# Designing a nanobody against a Neiella HPF/RaiA family ribosome-associated protein

Target sequence: MLIVLQSAGAPLTPSLEDYIRRRINFSLARFSNEVRKIKVRVSDTAGAGGSYVKRCLIKVSLKNNADVTIEDVQDKAVLAVDRAAHRAKKTLLRRLTQRRRKNRFQGSRFSHSAA

Starting nanobody (VHH), numbered sequentially along the chain: QVQLQESGGGLVQAGGSLRLSCAASGNISSIRGMGWYRQAPGKERELVASITRDGRTNYADSVKGRFTISRDNAKNTVYLQMNSLKPEDTAVYYCAASKWYLSGSGVYEPSDMDYWGQGTQVTVSS

Modelled complex:
Amino acid sequence: MLIVLQSAGAPLTPSLEDYIRRRINFSLARFSNEVRKIKVRVSDTAGAGGSYVKRCLIKVSLKNNADVTIEDVQDKAVLAVDRAAHRAKKTLLRRLTQRRRKNRFQGSRFSHSAA
Amino acid sequence: QVQLQESGGGLVQAGGSLRLSCAASGNISSIRGMGWYRQAPGKERELVASITRDGRTNYADSVKGRFTISRDNAKNTVYLQMNSLKPEDTAVYYCAASKWYLSGSGVYEPSDMDYWGQGTQVTVSS
């Protein structure tokens, strides 16, 4: 499963890069047959009162479906990554489970009717 | 806001050389990588060469060994030295810049570039 990591401001530290790769694999590797590429971007963004917070954007490019894009903002990069990865997993579960049910229902119904 | 200005294009005979320059101005502290792309008529824009802020370079296979990308941080300028030019190198060459660091051996795709120059024509006659 191809994972591309990007950051603004400063390069990712080796420990954060390793963390992101582990978290993405933990959350999303079960979908690897449906995934072409996962892009993860980490950047600073403006928070309340002028302080900076961390933004994590995960874009999942799918082989036979529209891309899934999740954005999460937290005080710490690890938290933003954790929540974005969790939300991406939930979105992929809904989309791919719903698609499998829809395809099974349509194929099964038409197949039984035709046969 | 970043502005990019290309220069150095022109007409050259096959086997010749050209050096392209791309000067960056504006919020240049946000730039983490720069590159050169080219587009021939009727074709898609393709990567030629890129360089990250930490100096890692990448080249299209078609130009490896002939083209060299380099950076002068004091002038905020990126160069593309093009040697042994071929007619198939004829294209509009665009400078581009990204605010994103790439981890590992990643390569800038056009969608990773936040700023683009207006382009400079390179024509290689046979």
């Amino acid at each position: 499963m191809l994972i591309v990591l990007q950051s603004a401001g400063a390069p990712l530290t080796p420990s954060l890069e390793d963390y992101i790769r582990r978290r993405i694999n933990f959350s999303l590797a079960r979908f690897s047959n449906e995934v072409r590429k996962i892009k993860v971007r980490v950047s600073d963004t403006a928070g309340a009162g002028g302080s900076y917070v961390k933004r994590c954007l995960i874009k999942v490019s799918l082989k036979n479906n529209a891309d899934v894009t999740i954005e999460d903002v937290q005080d710490k990069a690890v938290l933003a990554v954790d929540r974005a990865a969790h939300r991406a997993k939930k979105t992929l579960l809904r989309r791919l489970t719903q698609r499998r049910r829809k395809n099974r229902f349509q194929g099964s119904r038409f197949s039984h009717s035709a046969a | 806001q970043v502005q990019l200005q290309e220069s150095g294009g022109g007409l050259v005979q096959a086997g010749g050389s050209l050096r392209l320059s791309c000067a960056a101005s504006g919020n240049i502290s946000s730039i983490r990588g720069m590159g050169w792309y080219r587009q021939a008529p009727g074709k898609e824009r393709e990567l030629v060469a890129s360089i990250t802020r930490d100096g890692r370079t990448n080249y299209a296979d078609s130009v490896k060994g002939r083209f060299t990308i380099s950076r002068d941080n004091a002038k905020n300028t990126v160069y593309l030295q093009m040697n042994s030019l071929k007619p198939e190198d004829t294209a509009v060459y665009y400078c581009a810049a990204s605010k994103w660091y790439l981890s590992g051996s990643g390569v800038y795709e056009p969608s990773d570039m936040d700023y683009w120059g207006q382009g400079t024509q390179v024509t290689v006659s046979s």

All structures were computer models, and every effect on binding was predicted from them rather than measured.

## Design 1: Tyr101Asp

The calculation disfavored Tyr101Asp, in the binder's CDR3 loop. The tyrosine had formed a backbone-to-backbone hydrogen bond with target Ser7 and packed against Ser7, Gly9, Ala10 and Pro11. Aspartate kept the bond but lost the packing, and a short, charged side chain probably suited this uncharged surface poorly.

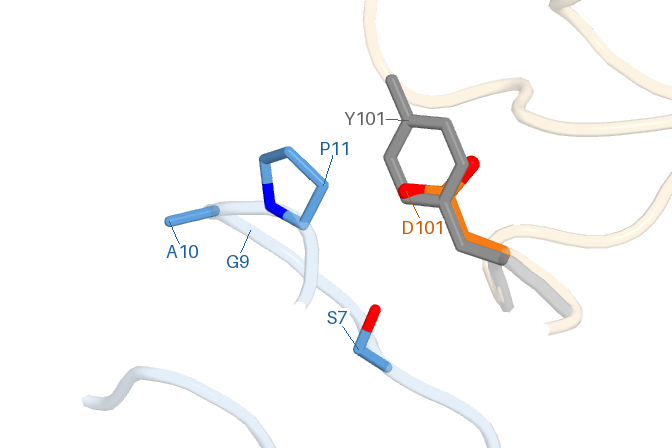
Tyr101Asp beside target Ser7, Gly9, Ala10 and Pro11, with the old side chain gray, the new one orange and target residues blue. Here and below, any dashes link polar atoms that lie close in one sampled model; the text goes by what most predictions agree on, which may be fewer bonds.

## Design 2: Trp100Thr

Trp100Thr, also in CDR3, left the ranking about level, so the starting sequence remained the working design. Tryptophan had rested on target strand residues Gln6, Ser7, Ala8, Arg41 and Ser43. Threonine packed only against Gln6 but donated or accepted a hydrogen bond at Arg41, which may have offset the smaller contact area.

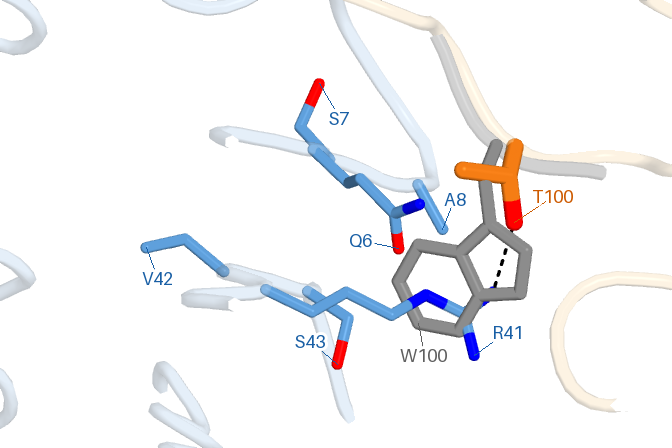
Trp100Thr with target Gln6, Ser7, Ala8, Arg41 and Ser43.

## Design 3: Asp112Glu

With Asp112Glu in CDR3, the binder ranked far worse. The aspartate had hydrogen-bonded to target Gln6 and formed salt bridges with Lys39 and Arg41, whereas the glutamate variant could not be placed reliably on the target. Since the charge was unchanged, the extra methylene group may have prevented a fit among these partners.

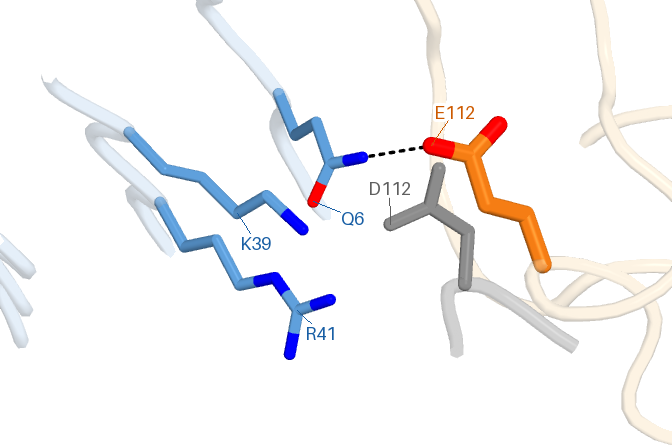
Asp112Glu near target Gln6, Lys39 and Arg41.

## Design 4: Asp112Ile

Asp112Ile was strongly disfavored and yielded no dependable model of the complex. Isoleucine could supply neither the hydrogen bond to target Gln6 nor the charge pairing with Lys39 and Arg41. Its branched hydrocarbon was probably a poor match for so polar a site.

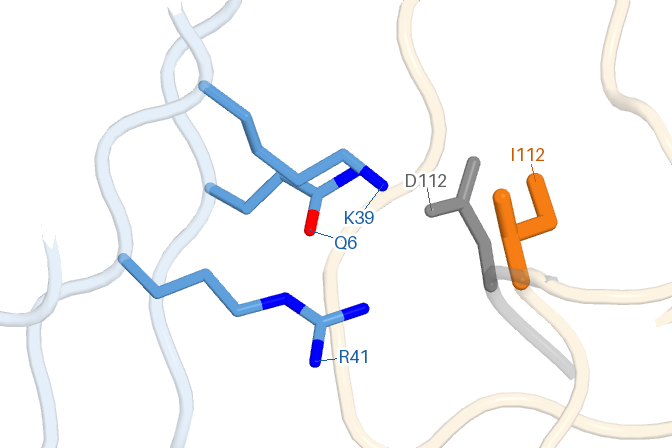
Asp112Ile laid onto the earlier design's pose, with target Gln6, Lys39 and Arg41.

## Design 5: Ser103Tyr

Ser103Tyr, in CDR3, ranked far better and became the working design. Serine had engaged only target Leu5, through packing and a backbone-to-backbone hydrogen bond. Tyrosine preserved both and also packed against Gln6, Ser7, loop residue Leu12 and helix residue Glu17, while hydrogen-bonding to Ser7 and the Leu12 backbone.

A broad ring tipped with a hydroxyl can cover surface and satisfy polar groups at once, which probably explained the gain. It came even though binder Tyr101 lost its packing against target Ala10 and Pro11.

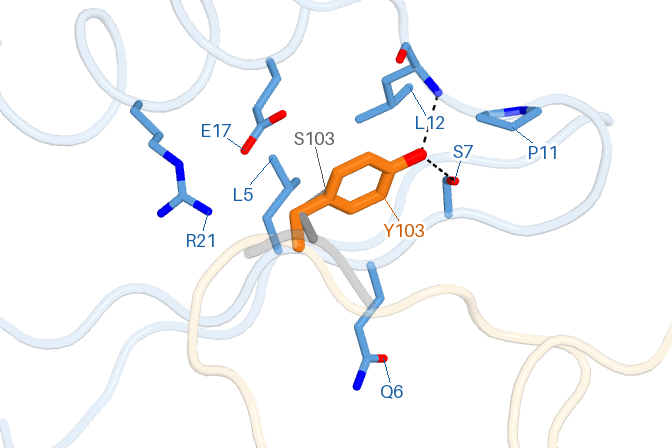
Ser103Tyr among target Leu5, Gln6, Ser7, Leu12 and Glu17.

## Design 6: Gly104Leu

The calculation strongly disfavored Gly104Leu. This CDR3 glycine had only grazed target helix residues Glu17 and Arg21, and with leucine no trustworthy binding arrangement emerged. Such faint contacts did not explain the loss. There may have been no room for leucine, or the loop may have needed glycine's backbone freedom.

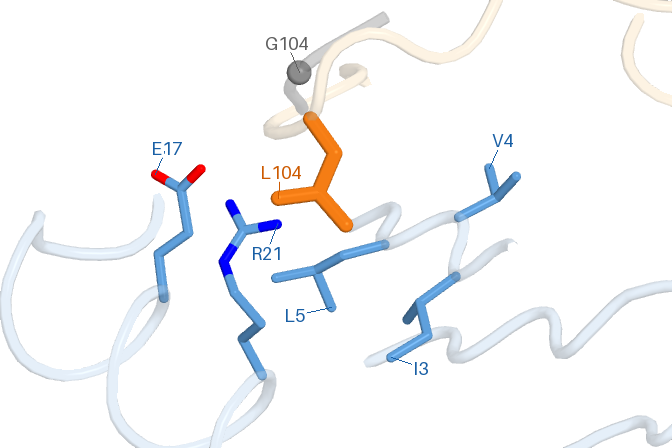
Gly104Leu near target Leu5, Glu17 and Arg21.

## Design 7: Tyr103Thr

Tyr103Thr ranked far worse than the working design, and its position on the target was uncertain. Although threonine carries a hydroxyl, it was probably too short to reproduce tyrosine's reach from target Leu5 to Leu12 and Glu17.

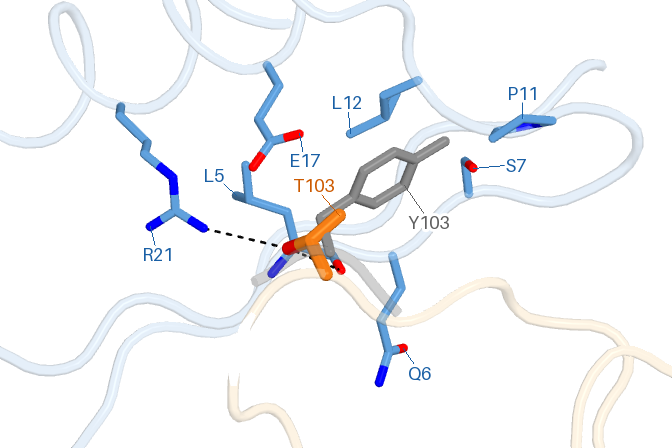
Tyr103Thr with target Leu5, Ser7, Leu12 and Glu17.

## Design 8: Trp100Glu

The change Trp100Glu was disfavored. Glutamate packed against target Arg41 and formed a salt bridge with it, but gave up tryptophan's contacts with Gln6, Ser7, Ala8 and Ser43. Binder Tyr101 regained packing on the target, while binder Asp112 lost its Arg41 salt bridge and CDR1 residue Arg32 lost a hydrogen bond to the target's Gly9 backbone.

Unlike the neutral threonine tried earlier, glutamate may have competed with Asp112 for the same arginine, merely relocating a salt bridge.

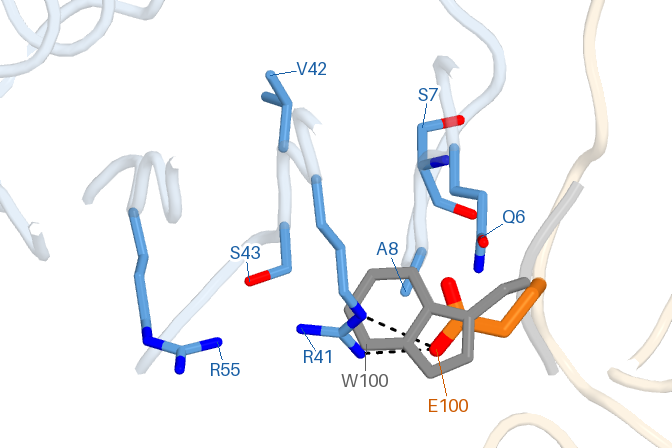
Trp100Glu with target Gln6, Ser7, Ala8, Arg41 and Ser43.

## Design 9: Tyr103Lys

Tyr103Lys was heavily disfavored by the calculation, which found no convincing way to seat the binder. Lysine had length and might in principle have paired with target Glu17. Its flexible, charged chain was apparently no substitute for a flat ring that packed across Leu5, Gln6, Ser7 and Leu12.

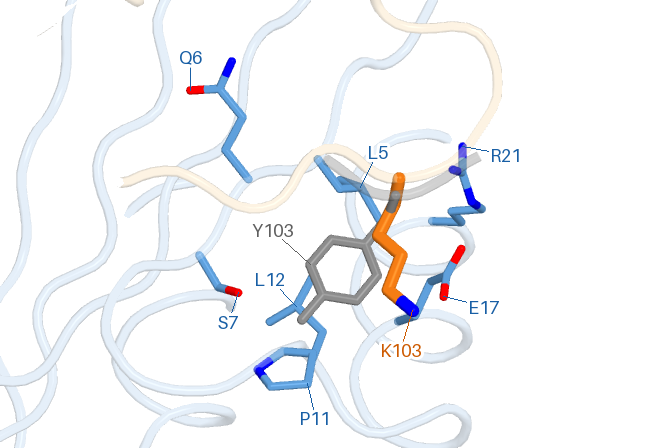
Tyr103Lys near target Leu5, Ser7, Leu12 and Glu17.

## Design 10: Asp112Gly

After Asp112Gly, the design ranked worse. Glycine made only marginal contact with target Gln6, and the aspartate's hydrogen bond and salt bridges disappeared. Elsewhere, binder Glu109 lost its salt bridge to target Lys37, and binder Arg32 lost its bond to Gly9. New packing by binder Arg32, Asp54 and Tyr101, on target Ala8, Pro11 and Ser7 respectively, evidently did not compensate.

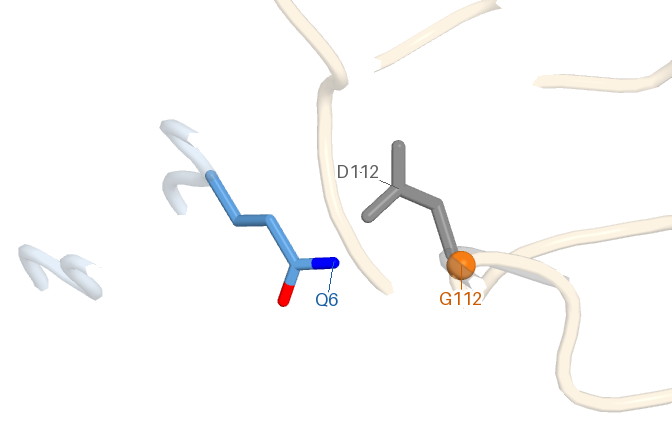
Asp112Gly beside target Gln6, with the old binder laid onto the new pose.

## Design 11: Asp112Trp

Asp112Trp ranked far worse. Tryptophan packed against target Val4 instead of engaging Gln6, Lys39 and Arg41. Binder Tyr101 picked up contact with target Pro11, but binder Arg32 again lost its bond to Gly9. Every larger replacement at position 112 had cost more than glycine, suggesting that the site demanded compactness as well as negative charge.

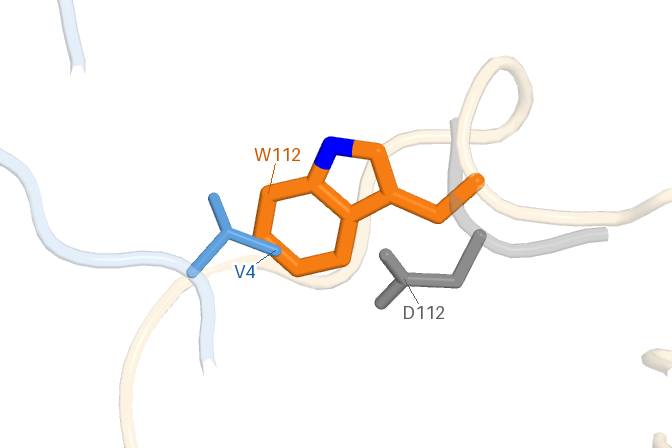
Asp112Trp beside target Val4, with the old binder laid onto the new pose.

## Design 12: Tyr103Met

The calculation ranked Tyr103Met far worse. The binder adopted a different pose, in which methionine packed against target Ile3 and Arg21. All of tyrosine's contacts were gone, including the backbone bond to Leu5. Hydrophobic bulk alone thus seemed insufficient to hold the original arrangement.

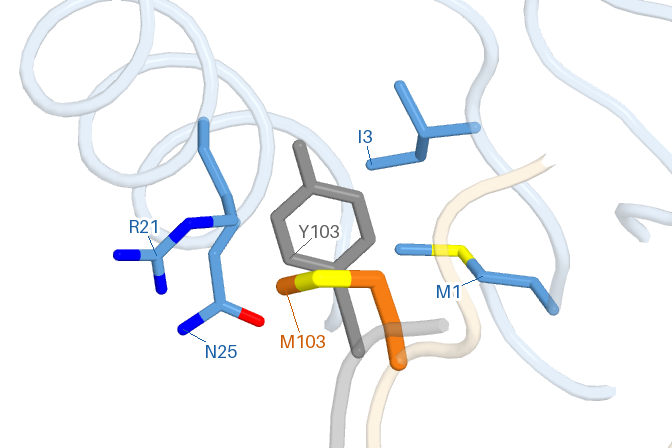
Tyr103Met near target Ile3 and Arg21, with the old binder laid onto the new pose.

## Design 13: Ser111Lys

Ser111Lys, in CDR3, was neither clearly favored nor disfavored and was not kept. Serine had only skimmed target Lys39 and Arg41, and the new lysine lay close to the likewise positive target Lys59. Any repulsion appeared minor, perhaps because a flexible side chain at the edge of the interface could remain solvated.

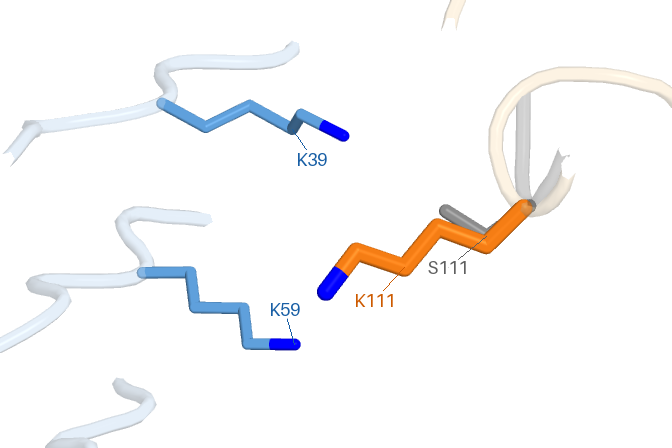
Ser111Lys near target Lys39 and Lys59.

## Design 14: Leu102Thr

The calculation favored Leu102Thr, which joined Ser103Tyr in the working design. The CDR3 leucine had simply packed against target Gln6, whereas threonine both packed there and formed a hydrogen bond. A small hydroxyl-bearing side chain probably complemented the polar glutamine better than pure hydrocarbon did.

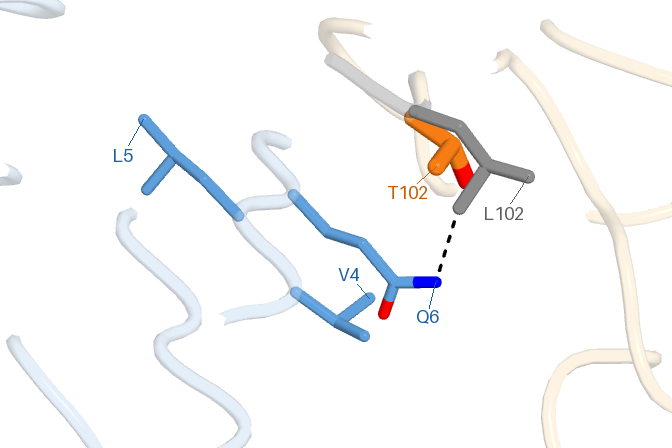
Leu102Thr beside target Val4, Leu5 and Gln6.

## Design 15: Tyr101Gln

Tyr101Gln ranked about the same and was not carried forward. In the working design, Tyr101 contributed only its backbone hydrogen bond to target Ser7, which glutamine retained. Binder Thr102 lost its contacts with target Gln6, so the contacts did not fully explain the even result. The earlier penalty for aspartate may have reflected its charge, or the greater packing that Tyr101 provided before Ser103Tyr.

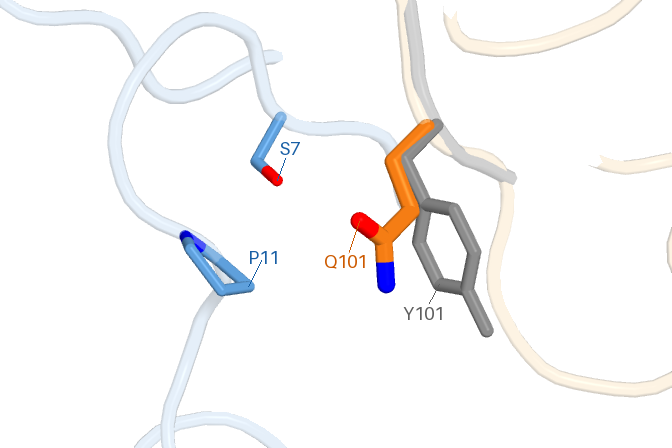
Tyr101Gln near target Ser7 and Pro11.

## The final design

The best design was Leu102Thr+Ser103Tyr. It ranked far better than the starting nanobody, and its interface was predicted with confidence.

Final sequence: QVQLQESGGGLVQAGGSLRLSCAASGNISSIRGMGWYRQAPGKERELVASITRDGRTNYADSVKGRFTISRDNAKNTVYLQMNSLKPEDTAVYYCAASKWYTYGSGVYEPSDMDYWGQGTQVTVSS

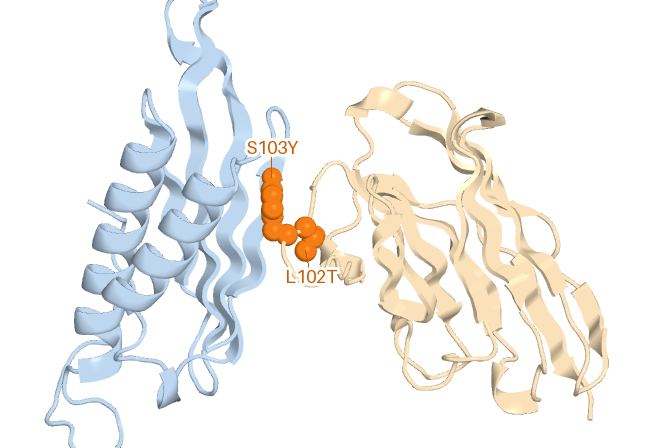
The whole final complex, with the target pale blue, the binder pale orange and the side chains that differ from the start as orange spheres.

## What the predictions favored at this target

The predictions favored a CDR3 running along the target's strand, with backbone hydrogen bonds from binder positions 101 and 103 to target Ser7 and Leu5. Position 103 called for tyrosine, which combined broad packing with hydrogen bonds to target Ser7 and Leu12. Position 112 called for a short acid, aspartate, facing target Gln6, Lys39 and Arg41. Threonine suited position 102 beside target Gln6. Binder Glu109 paired with target Lys37, although its importance was not tested.

There was more latitude at position 100, which accepted tryptophan or threonine, at 101, which accepted glutamine in the improved design, and at 111, which tolerated lysine. The changes to avoid, according to the calculation, were acids at 100 or 101, a bulky leucine in place of Gly104, and the tested replacements of Tyr103 and Asp112, even the seemingly conservative Asp112Glu.